Interviewer: The target is a sulfurtransferase TusA family protein from Bacillales: MSEPTVTESVDARGSYCPGPLMELVKTIKSAQVGDVIEILSNDEGSAKDIPVWVKKMKHELVYRKKVNDYWKIAIRKKH

The starting nanobody, numbered sequentially along its chain, is: QVQLVESGGGSVQAGGSLRLSCAASGTTSSITRFGWFRQAPGKEREGVAALDTRYGSTYYADSVKGRFTVSLDNAKNTVYLQMNSLKPEDTALYYCAASTDTSRRIRIFKGFAYWGQGTQVTVSA

Backbone model:
């Protein structure tokens, strides 16, 4: 599957829930609508919680995939 | 303190393939990201592909996804761009770029401080 063009990537590996989600929220606030933000996390709880938050906030989950020992999760800012 | 030299450009018919090379020298251990950019006549320079050296992550512009692949040979300090299924609209001057930015928050096609002089790619119909 081809990935969309990623605008910004945030390395949140080494943080535990809710750290990676907090970094995503902070990054989204400063992003422009349409930006694709990728976050890296090796916390399994965050990998489950981020998609839930993305859906709740009416953003778009672009992908969620595990690479080696961490997750890459990309979202598109809708509003 | 980083020097980049591109090679491998040339002319090819549509549907063909080319492999660009970018040899890095200088303080190459400080490079955190490589990028390939292109500029067609009369157009703004655009990001094509990027590779983060810390994570091995690769990123592509929508226009080249599935056709181009960026890779790095650490032993040779050389980054490559394999271009397959080339189209006339891929015709451009292709630049290699590098960043030494250590931030955990990066904009994929921004923040490149070191640039090569470019290598021409021409794709005929």
């Amino acid at each position: 599957m081809s990935e969309p063009t990623v605008t910004e990537s945030v390395d949140a590996r080494g943080s535990y829930c809710p750290g990676p989600l907090m970094e995503l929220v902070k990054t989204i606030k400063s992003a422009q609508v349409g930006d694709v933000i990728e976050i890296l996390s090796n916390d399994e709880g965050s990998a489950k919680d981020i998609p839930v938050w993305v859906k709740k906030m009416k953003h778009e989950l672009v992908y969620r995939k595990k690479v080696n020992d961490y997750w890459k999760i990309a979202i598109r800012k809708k509003h | 303190q980083v020097q980049l030299v591109e090679s491998g450009g040339g002319s090819v018919q549509a549907g063909g393939s080319l492999r660009l090379s970018c040899a890095a020298s200088g303080t190459t251990s400080s490079i955190t990201r490589f990028g390939w950019f292109r500029q067609a006549p009369g157009k703004e320079r655009e990001g094509v592909a990027a590779l983060d050296t810390r994570y091995g992550s690769t990123y592509y512009a929508d226009s080249v996804k599935g056709r181009f692949t960026v890779s790095l040979d650490n032993a040779k300090n050389t980054v490559y761009l394999q271009m397959n299924s080339l189209k006339p609209e891929d015709t451009a001057l292709y630049y290699c770029a590098a960043s030494t930015d250590t931030s955990r928050r990066i904009r994929i096609f921004k923040g490149f401080a070191y640039w090569g002089q470019g290598t021409q790619v021409t794709v005929s119909a």

Every structure and binding effect here is computed rather than measured.

Can I order the nanobody with Tyr59Phe + Arg105Leu + Ile106Leu without worrying about losing binding?

Designer: No, predicted binding drops sharply, and the complex cannot be modelled reliably. Tyr59 in CDR2 hydrogen-bonds to target Ser9 and Glu38, while Arg105 in CDR3 forms a salt bridge with target Glu8. The swaps remove the hydroxyl and charge involved. Ile106, which lies against target Ser9, changes too, so the blame cannot be assigned.

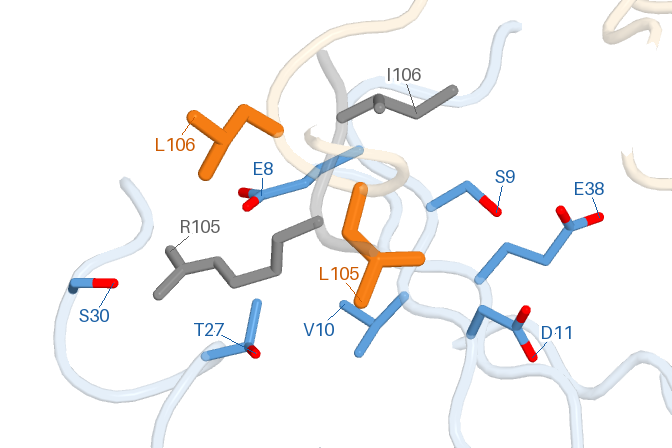
Arg105Leu + Ile106Leu overlaid on the earlier pose near target Glu8, Ser9 and Thr27, with old side chains gray, new ones orange and target residues blue. Dashes in these pictures mark polar contacts in a single prediction; a bond that most other predictions lack is treated as absent in the text.

Interviewer: Does Tyr59Arg + Arg105Leu + Ile106Asn strengthen binding?

Designer: No, modelled binding gets much weaker, with no dependable pose. Leucine again cannot replace Arg105's salt bridge or its hydrogen bond to target Ser30. Arginine at 59 could in principle pair with target Glu38, but that does not rescue this combination.

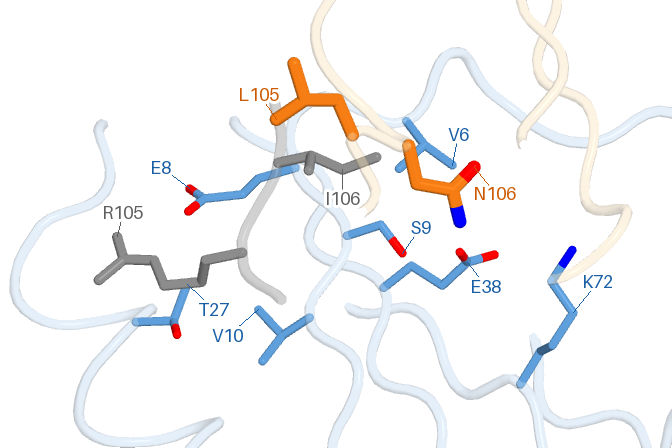
Arg105Leu + Ile106Asn overlaid on the earlier pose near target Glu8, Ser9 and Val10.

Interviewer: Tell me whether Ser57Val + Thr58Ile + Arg104Ala leaves binding better or worse.

Designer: Far worse in the prediction, and the placement is uncertain. In CDR2, Ser57 only grazes the target and Thr58 makes no lasting contact. Arg104 in CDR3 has more to lose, including a salt bridge with target Asp11, though this candidate does not isolate it.

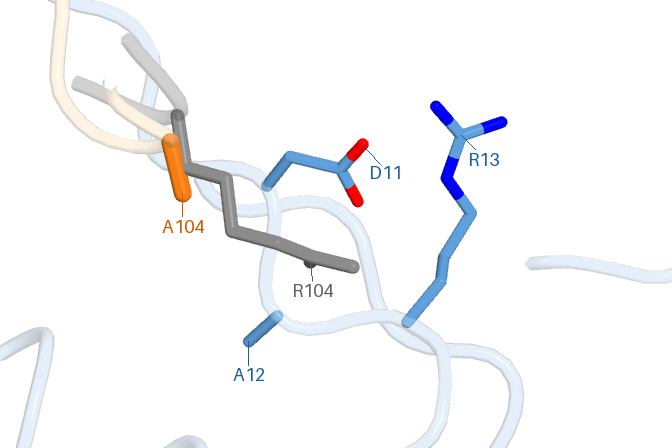
Arg104Ala beside target Asp11, Ala12 and Arg13.

Interviewer: Is Tyr55Ser + Arg107Glu + Ile108Lys safe to order?

Designer: No, binding likely falls steeply, and no convincing pose emerges. Serine is too short to reproduce Tyr55's packing against target Asp11 and Arg13. In CDR3, glutamate puts a negative charge beside target Glu8, and lysine replaces a hydrophobic side chain resting on target Val6. Any of these could hurt.

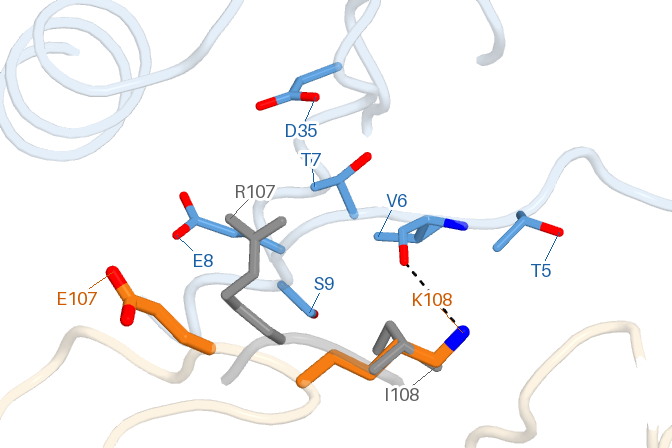
Arg107Glu + Ile108Lys near target Val6, Thr7 and Glu8.

Interviewer: Does Tyr59Phe + Arg107Ala make binding stronger?

Designer: No, it is predicted to be far weaker, with the pose unresolved. Phenylalanine keeps the ring but cannot hydrogen-bond to target Ser9 or Glu38, and alanine gives up Arg107's packing on target Glu8. Both losses may matter.

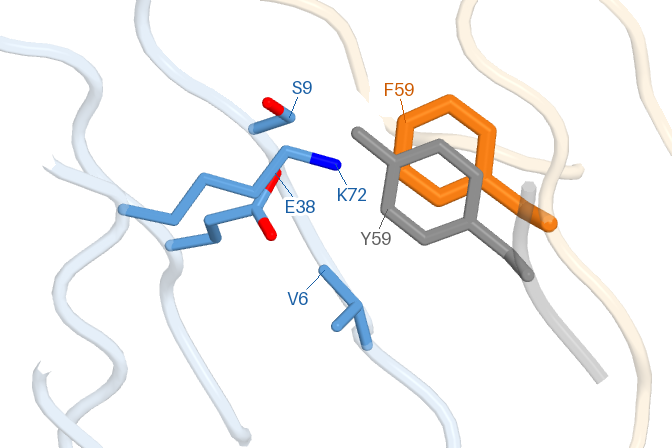
Tyr59Phe near target Val6, Ser9, Glu38 and Lys72.

Interviewer: Is binding better or worse with Ile106Pro alone?

Designer: Much worse, by prediction, and the nanobody finds no clear placement. Ile106 pairs backbone to backbone with target Ser9, while its neighbours Arg104 and Ile108 do the same with target Asp11 and Thr7. CDR3 thus lines up along a target strand. Proline lacks an amide hydrogen and constrains the backbone, so it probably disrupts that pairing.

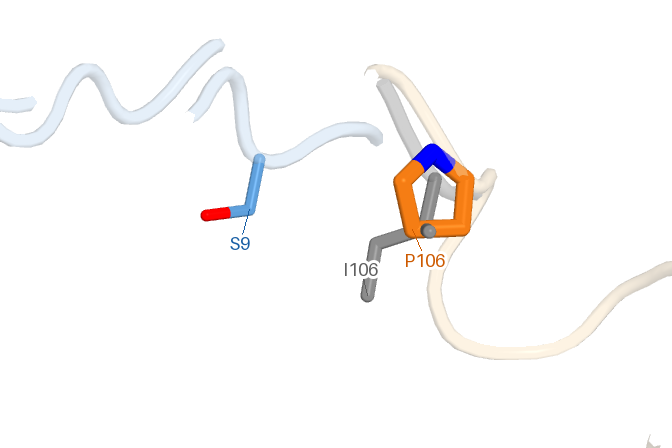
Ile106Pro beside target Ser9.

Interviewer: Can I order Tyr55Asn + Tyr59Leu and expect to keep binding?

Designer: No, expect a large drop, with no trustworthy pose. CDR2 loses the ring lying on target Asp11 and Arg13 and the ring lying on target Val6 and Glu38. The smaller replacements are unlikely to reproduce those contacts. The starting sequence remains the working design.

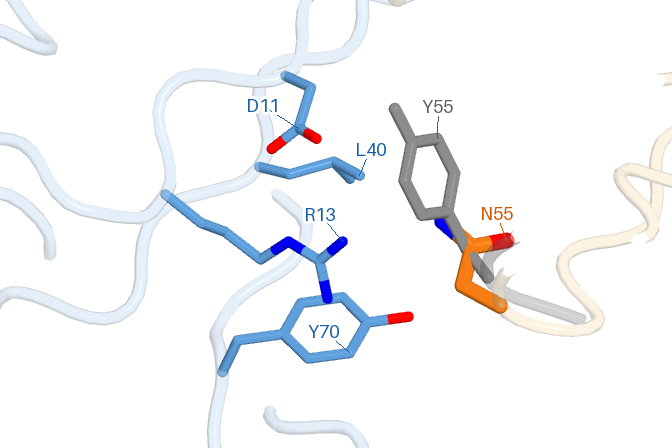
Tyr55Asn overlaid on the earlier pose near target Asp11, Arg13, Leu40 and Tyr70.

Interviewer: Does Tyr55Met strengthen binding?

Designer: Yes, it strengthens predicted binding and becomes the working design. Methionine gives up tyrosine's contacts with target Asp11, still touches target Arg13, and reaches target Leu40 and Tyr70. Tyr59 also loses its hydrogen bond to target Ser9. I infer that nonpolar packing around Leu40 is worth more than those hydrogen bonds.

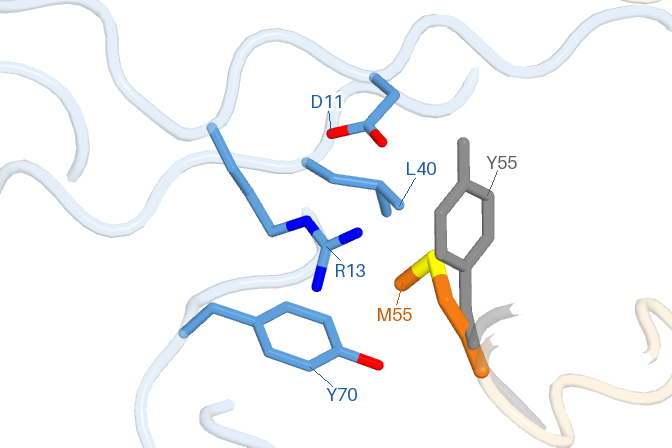
Tyr55Met among target Asp11, Arg13, Leu40 and Tyr70.

Interviewer: Where does Arg104Tyr + Ile106Phe + Arg107Tyr leave binding against the working design?

Designer: Far worse in the model, which yields no reliable complex. Bulky rings enter the stretch of CDR3 that pairs with the target strand, and the salt bridge Arg107 now makes with target Glu8 cannot survive. Crowding or lost positive charge could each be responsible.

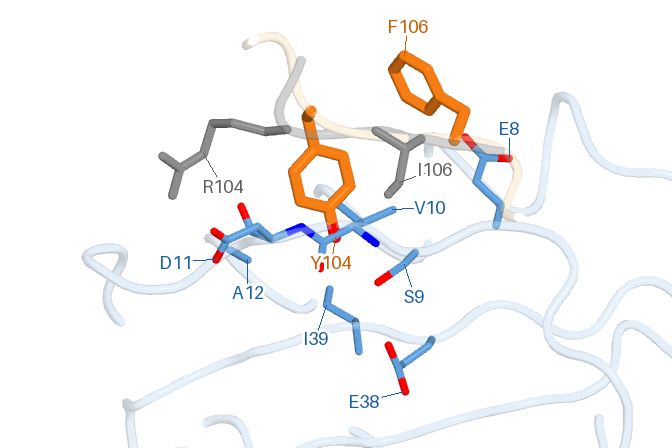
Arg104Tyr + Ile106Phe overlaid on the earlier pose near target Ser9, Val10 and Asp11.

Interviewer: Could I order Arg107Lys without losing binding?

Designer: Yes, predicted binding holds steady. Lysine still lies against target Glu8 but loses the salt bridge, while Ile108 picks up packing on target Thr7. That bridge seems dispensable, at least when a long, positive side chain remains. With no gain, the working design keeps arginine.

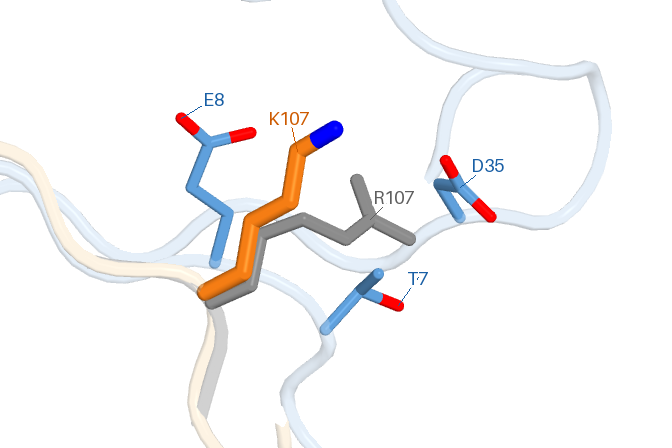
Arg107Lys near target Thr7, Glu8 and Asp35.

Interviewer: Does Thr53Ile + Phe109Met give stronger binding?

Designer: Yes, computed binding improves, and both swaps carry forward. Neither new side chain, in CDR2 or CDR3, touches the target consistently, and Phe109 only brushed target Thr5. Instead, Met55 shifts from target Arg13 and Tyr70 toward Ser9 and Val10. The backbone of Arg54 gains a hydrogen bond to target Arg13, and Ser57 loses one to target Lys72. The benefit may come indirectly from CDR2 resettling, but neither swap can be credited alone.

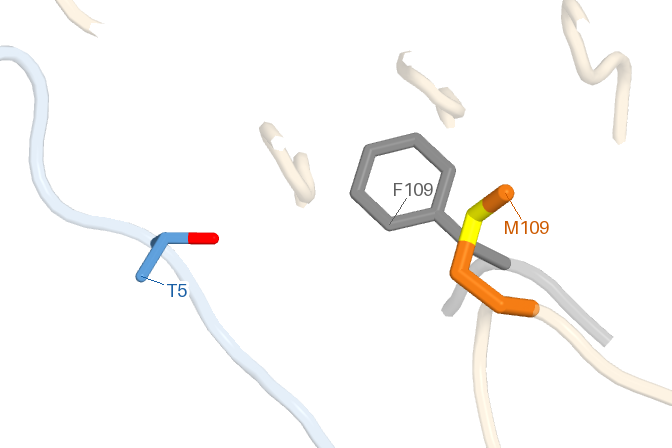
Phe109Met near target Thr5.

Interviewer: Tell me whether Tyr59Asn + Arg105Ser comes out better or worse.

Designer: Predicted binding is much worse, and the pose is in doubt. In this working design Tyr59 only skims the target, while Arg105 packs against target Val10 and Thr27 and hydrogen-bonds to the latter. Serine probably cannot reach that far, although the swap at 59 may also contribute.

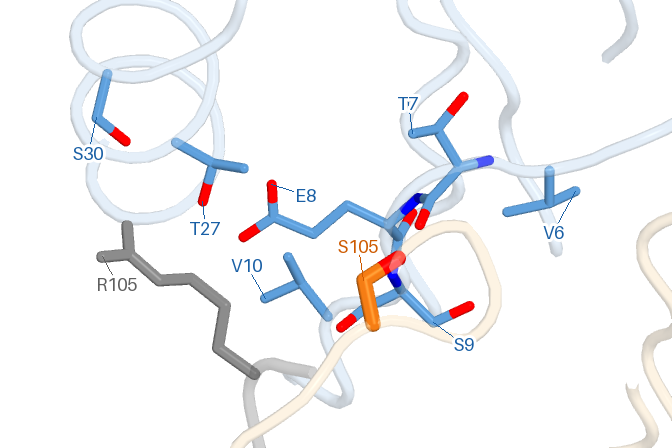
Arg105Ser overlaid on the earlier pose near target Glu8, Val10, Thr27 and Ser30.

Interviewer: Can I safely order Tyr59Leu by itself?

Designer: No, binding is expected to drop heavily. Leucine does pack on target Thr5 and Val6, where tyrosine made only glancing contact. Meanwhile, framework Lys65 loses its packing on target Thr5, and Ile108 loses its packing on target Thr7. These small changes do not explain so large a fall, but this candidate shows that replacing Tyr59 can be costly on its own.

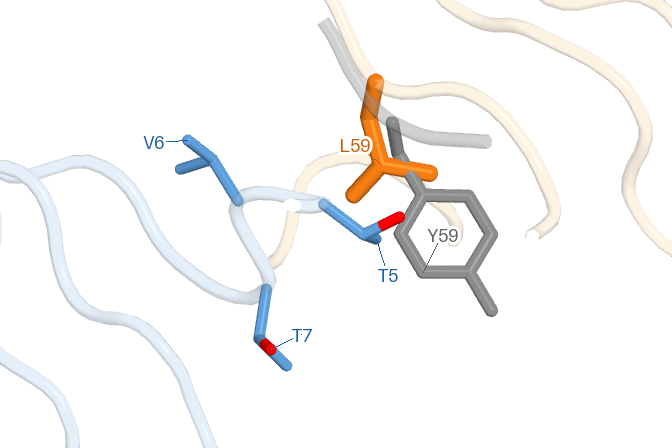
Tyr59Leu beside target Thr5, Val6 and Thr7.

Interviewer: Does Met55Thr + Met109Phe + Gly111Asn strengthen binding?

Designer: No, predicted binding stays about the same, so the working design stands. Threonine keeps contact with target Leu40 but leaves Ser9, Val10 and Asp11, and its backbone bonds to target Tyr70 instead of Lys72. The CDR3 swaps make little or no contact. Ser57 trades hydrogen bonds to target Ser9 and Glu38 for one to Lys72, and Thr58 loses its backbone pairing with target Val6. Tyr59 regains target Val6 and Ser9, which may compensate.

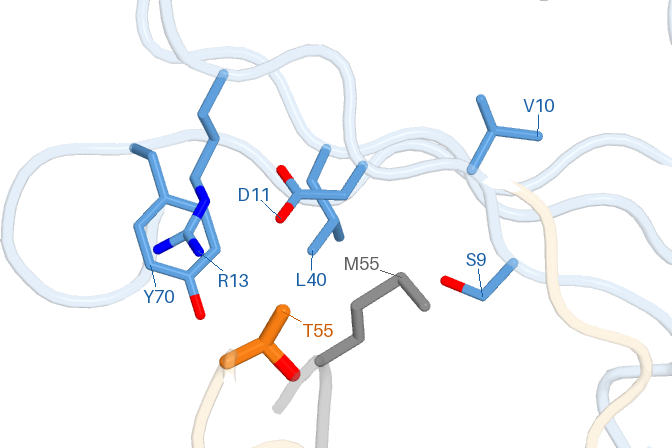
Met55Thr near target Ser9, Val10, Asp11, Leu40 and Tyr70.

Interviewer: Better or worse with Met55Phe + Ser57Gly + Thr58Pro?

Designer: Better, as predicted, and this becomes the working design. Phenylalanine keeps methionine's packing on target Ser9, Val10, Asp11 and Leu40, plus the backbone bond to target Lys72. Glycine and proline give up hydrogen bonds to target Ser9, Glu38 and Val6, and Arg107 loses a salt bridge to target Asp35. However, Tyr59 now packs on target Val6 and Glu38 and hydrogen-bonds to Glu38. The reshaped loop may seat that tyrosine better, though the gain belongs to the swaps as a group.

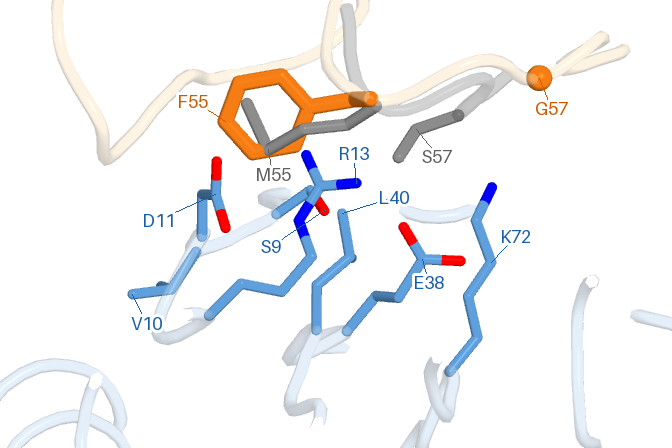
Met55Phe + Ser57Gly near target Ser9, Asp11, Glu38, Leu40 and Lys72.

Interviewer: Can I order Phe55Ile + Thr100Asp + Arg104Asn without worrying about binding?

Designer: Yes, modelled binding should hold about level, so the swaps are not adopted. Isoleucine loses target Ser9 and Val10 but stays on Asp11 and Leu40. Position 100 in CDR3 makes no sustained contact either way. Asn104 loses the hydrogen bond to target Arg13 and the packing on Asp11, yet still bonds to Asp11's backbone. That suggests the backbone pairing matters more here than arginine's charge.

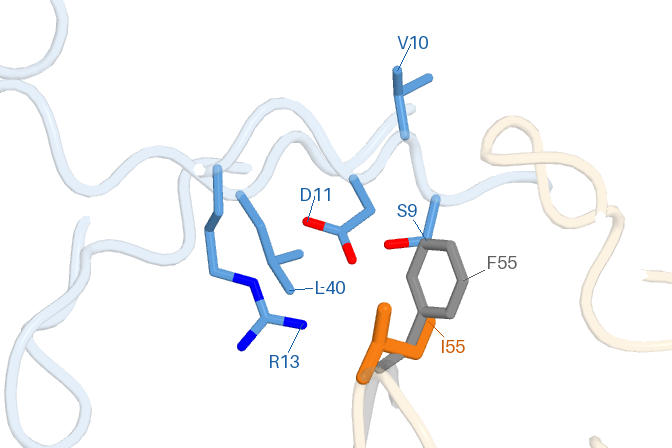
Phe55Ile near target Ser9, Val10, Asp11 and Leu40.

Interviewer: Which design is best overall?

Designer: The one carrying Thr53Ile + Tyr55Phe + Ser57Gly + Thr58Pro + Phe109Met. Its predicted binding is far better than the start's, and its interface is modelled with confidence.

Its sequence is: QVQLVESGGGSVQAGGSLRLSCAASGTTSSITRFGWFRQAPGKEREGVAALDIRFGGPYYADSVKGRFTVSLDNAKNTVYLQMNSLKPEDTALYYCAASTDTSRRIRIMKGFAYWGQGTQVTVSA

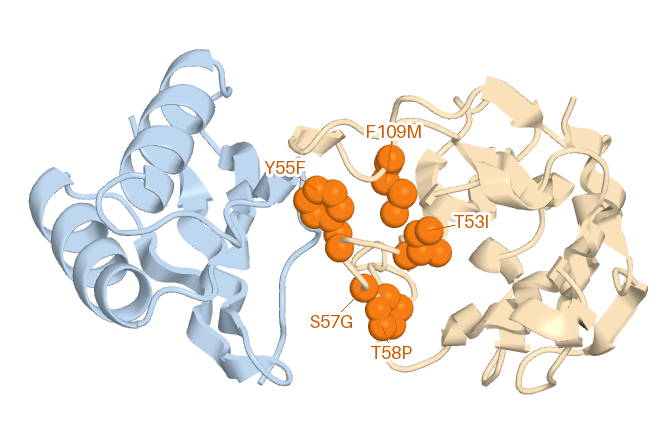
The whole final complex, with the target pale blue, the nanobody pale orange and side chains that differ from the start as orange spheres.

Interviewer: What does this target want from a binder?

Designer: The predictions favor a CDR3 whose backbone pairs with target Thr7, Ser9 and Asp11 through binder positions 108, 106 and 104. Arg105 reaches across target Glu8 and Val10 to the helix bearing Thr27 and Ser30, and Ile108 covers target Val6. Position 107 accepts arginine or lysine beside target Glu8, and 104 tolerated asparagine in one combination.

In CDR2, they favor a nonpolar side chain at 55 against target Leu40, with methionine or phenylalanine in the improving candidates. They also favor tyrosine at 59, by target Val6 and Glu38, since every candidate replacing it fared badly. Framework Tyr60, Asp62 and Lys65 hold the target's Glu3 to Thr5 stretch with hydrogen bonds, though they were never varied.

The clearest things to avoid are proline at 106 and leucine at 59. Replacing Arg105, removing the positive charge at 107 and crowding CDR3 with aromatic rings also look risky, but that evidence comes only from combined swaps.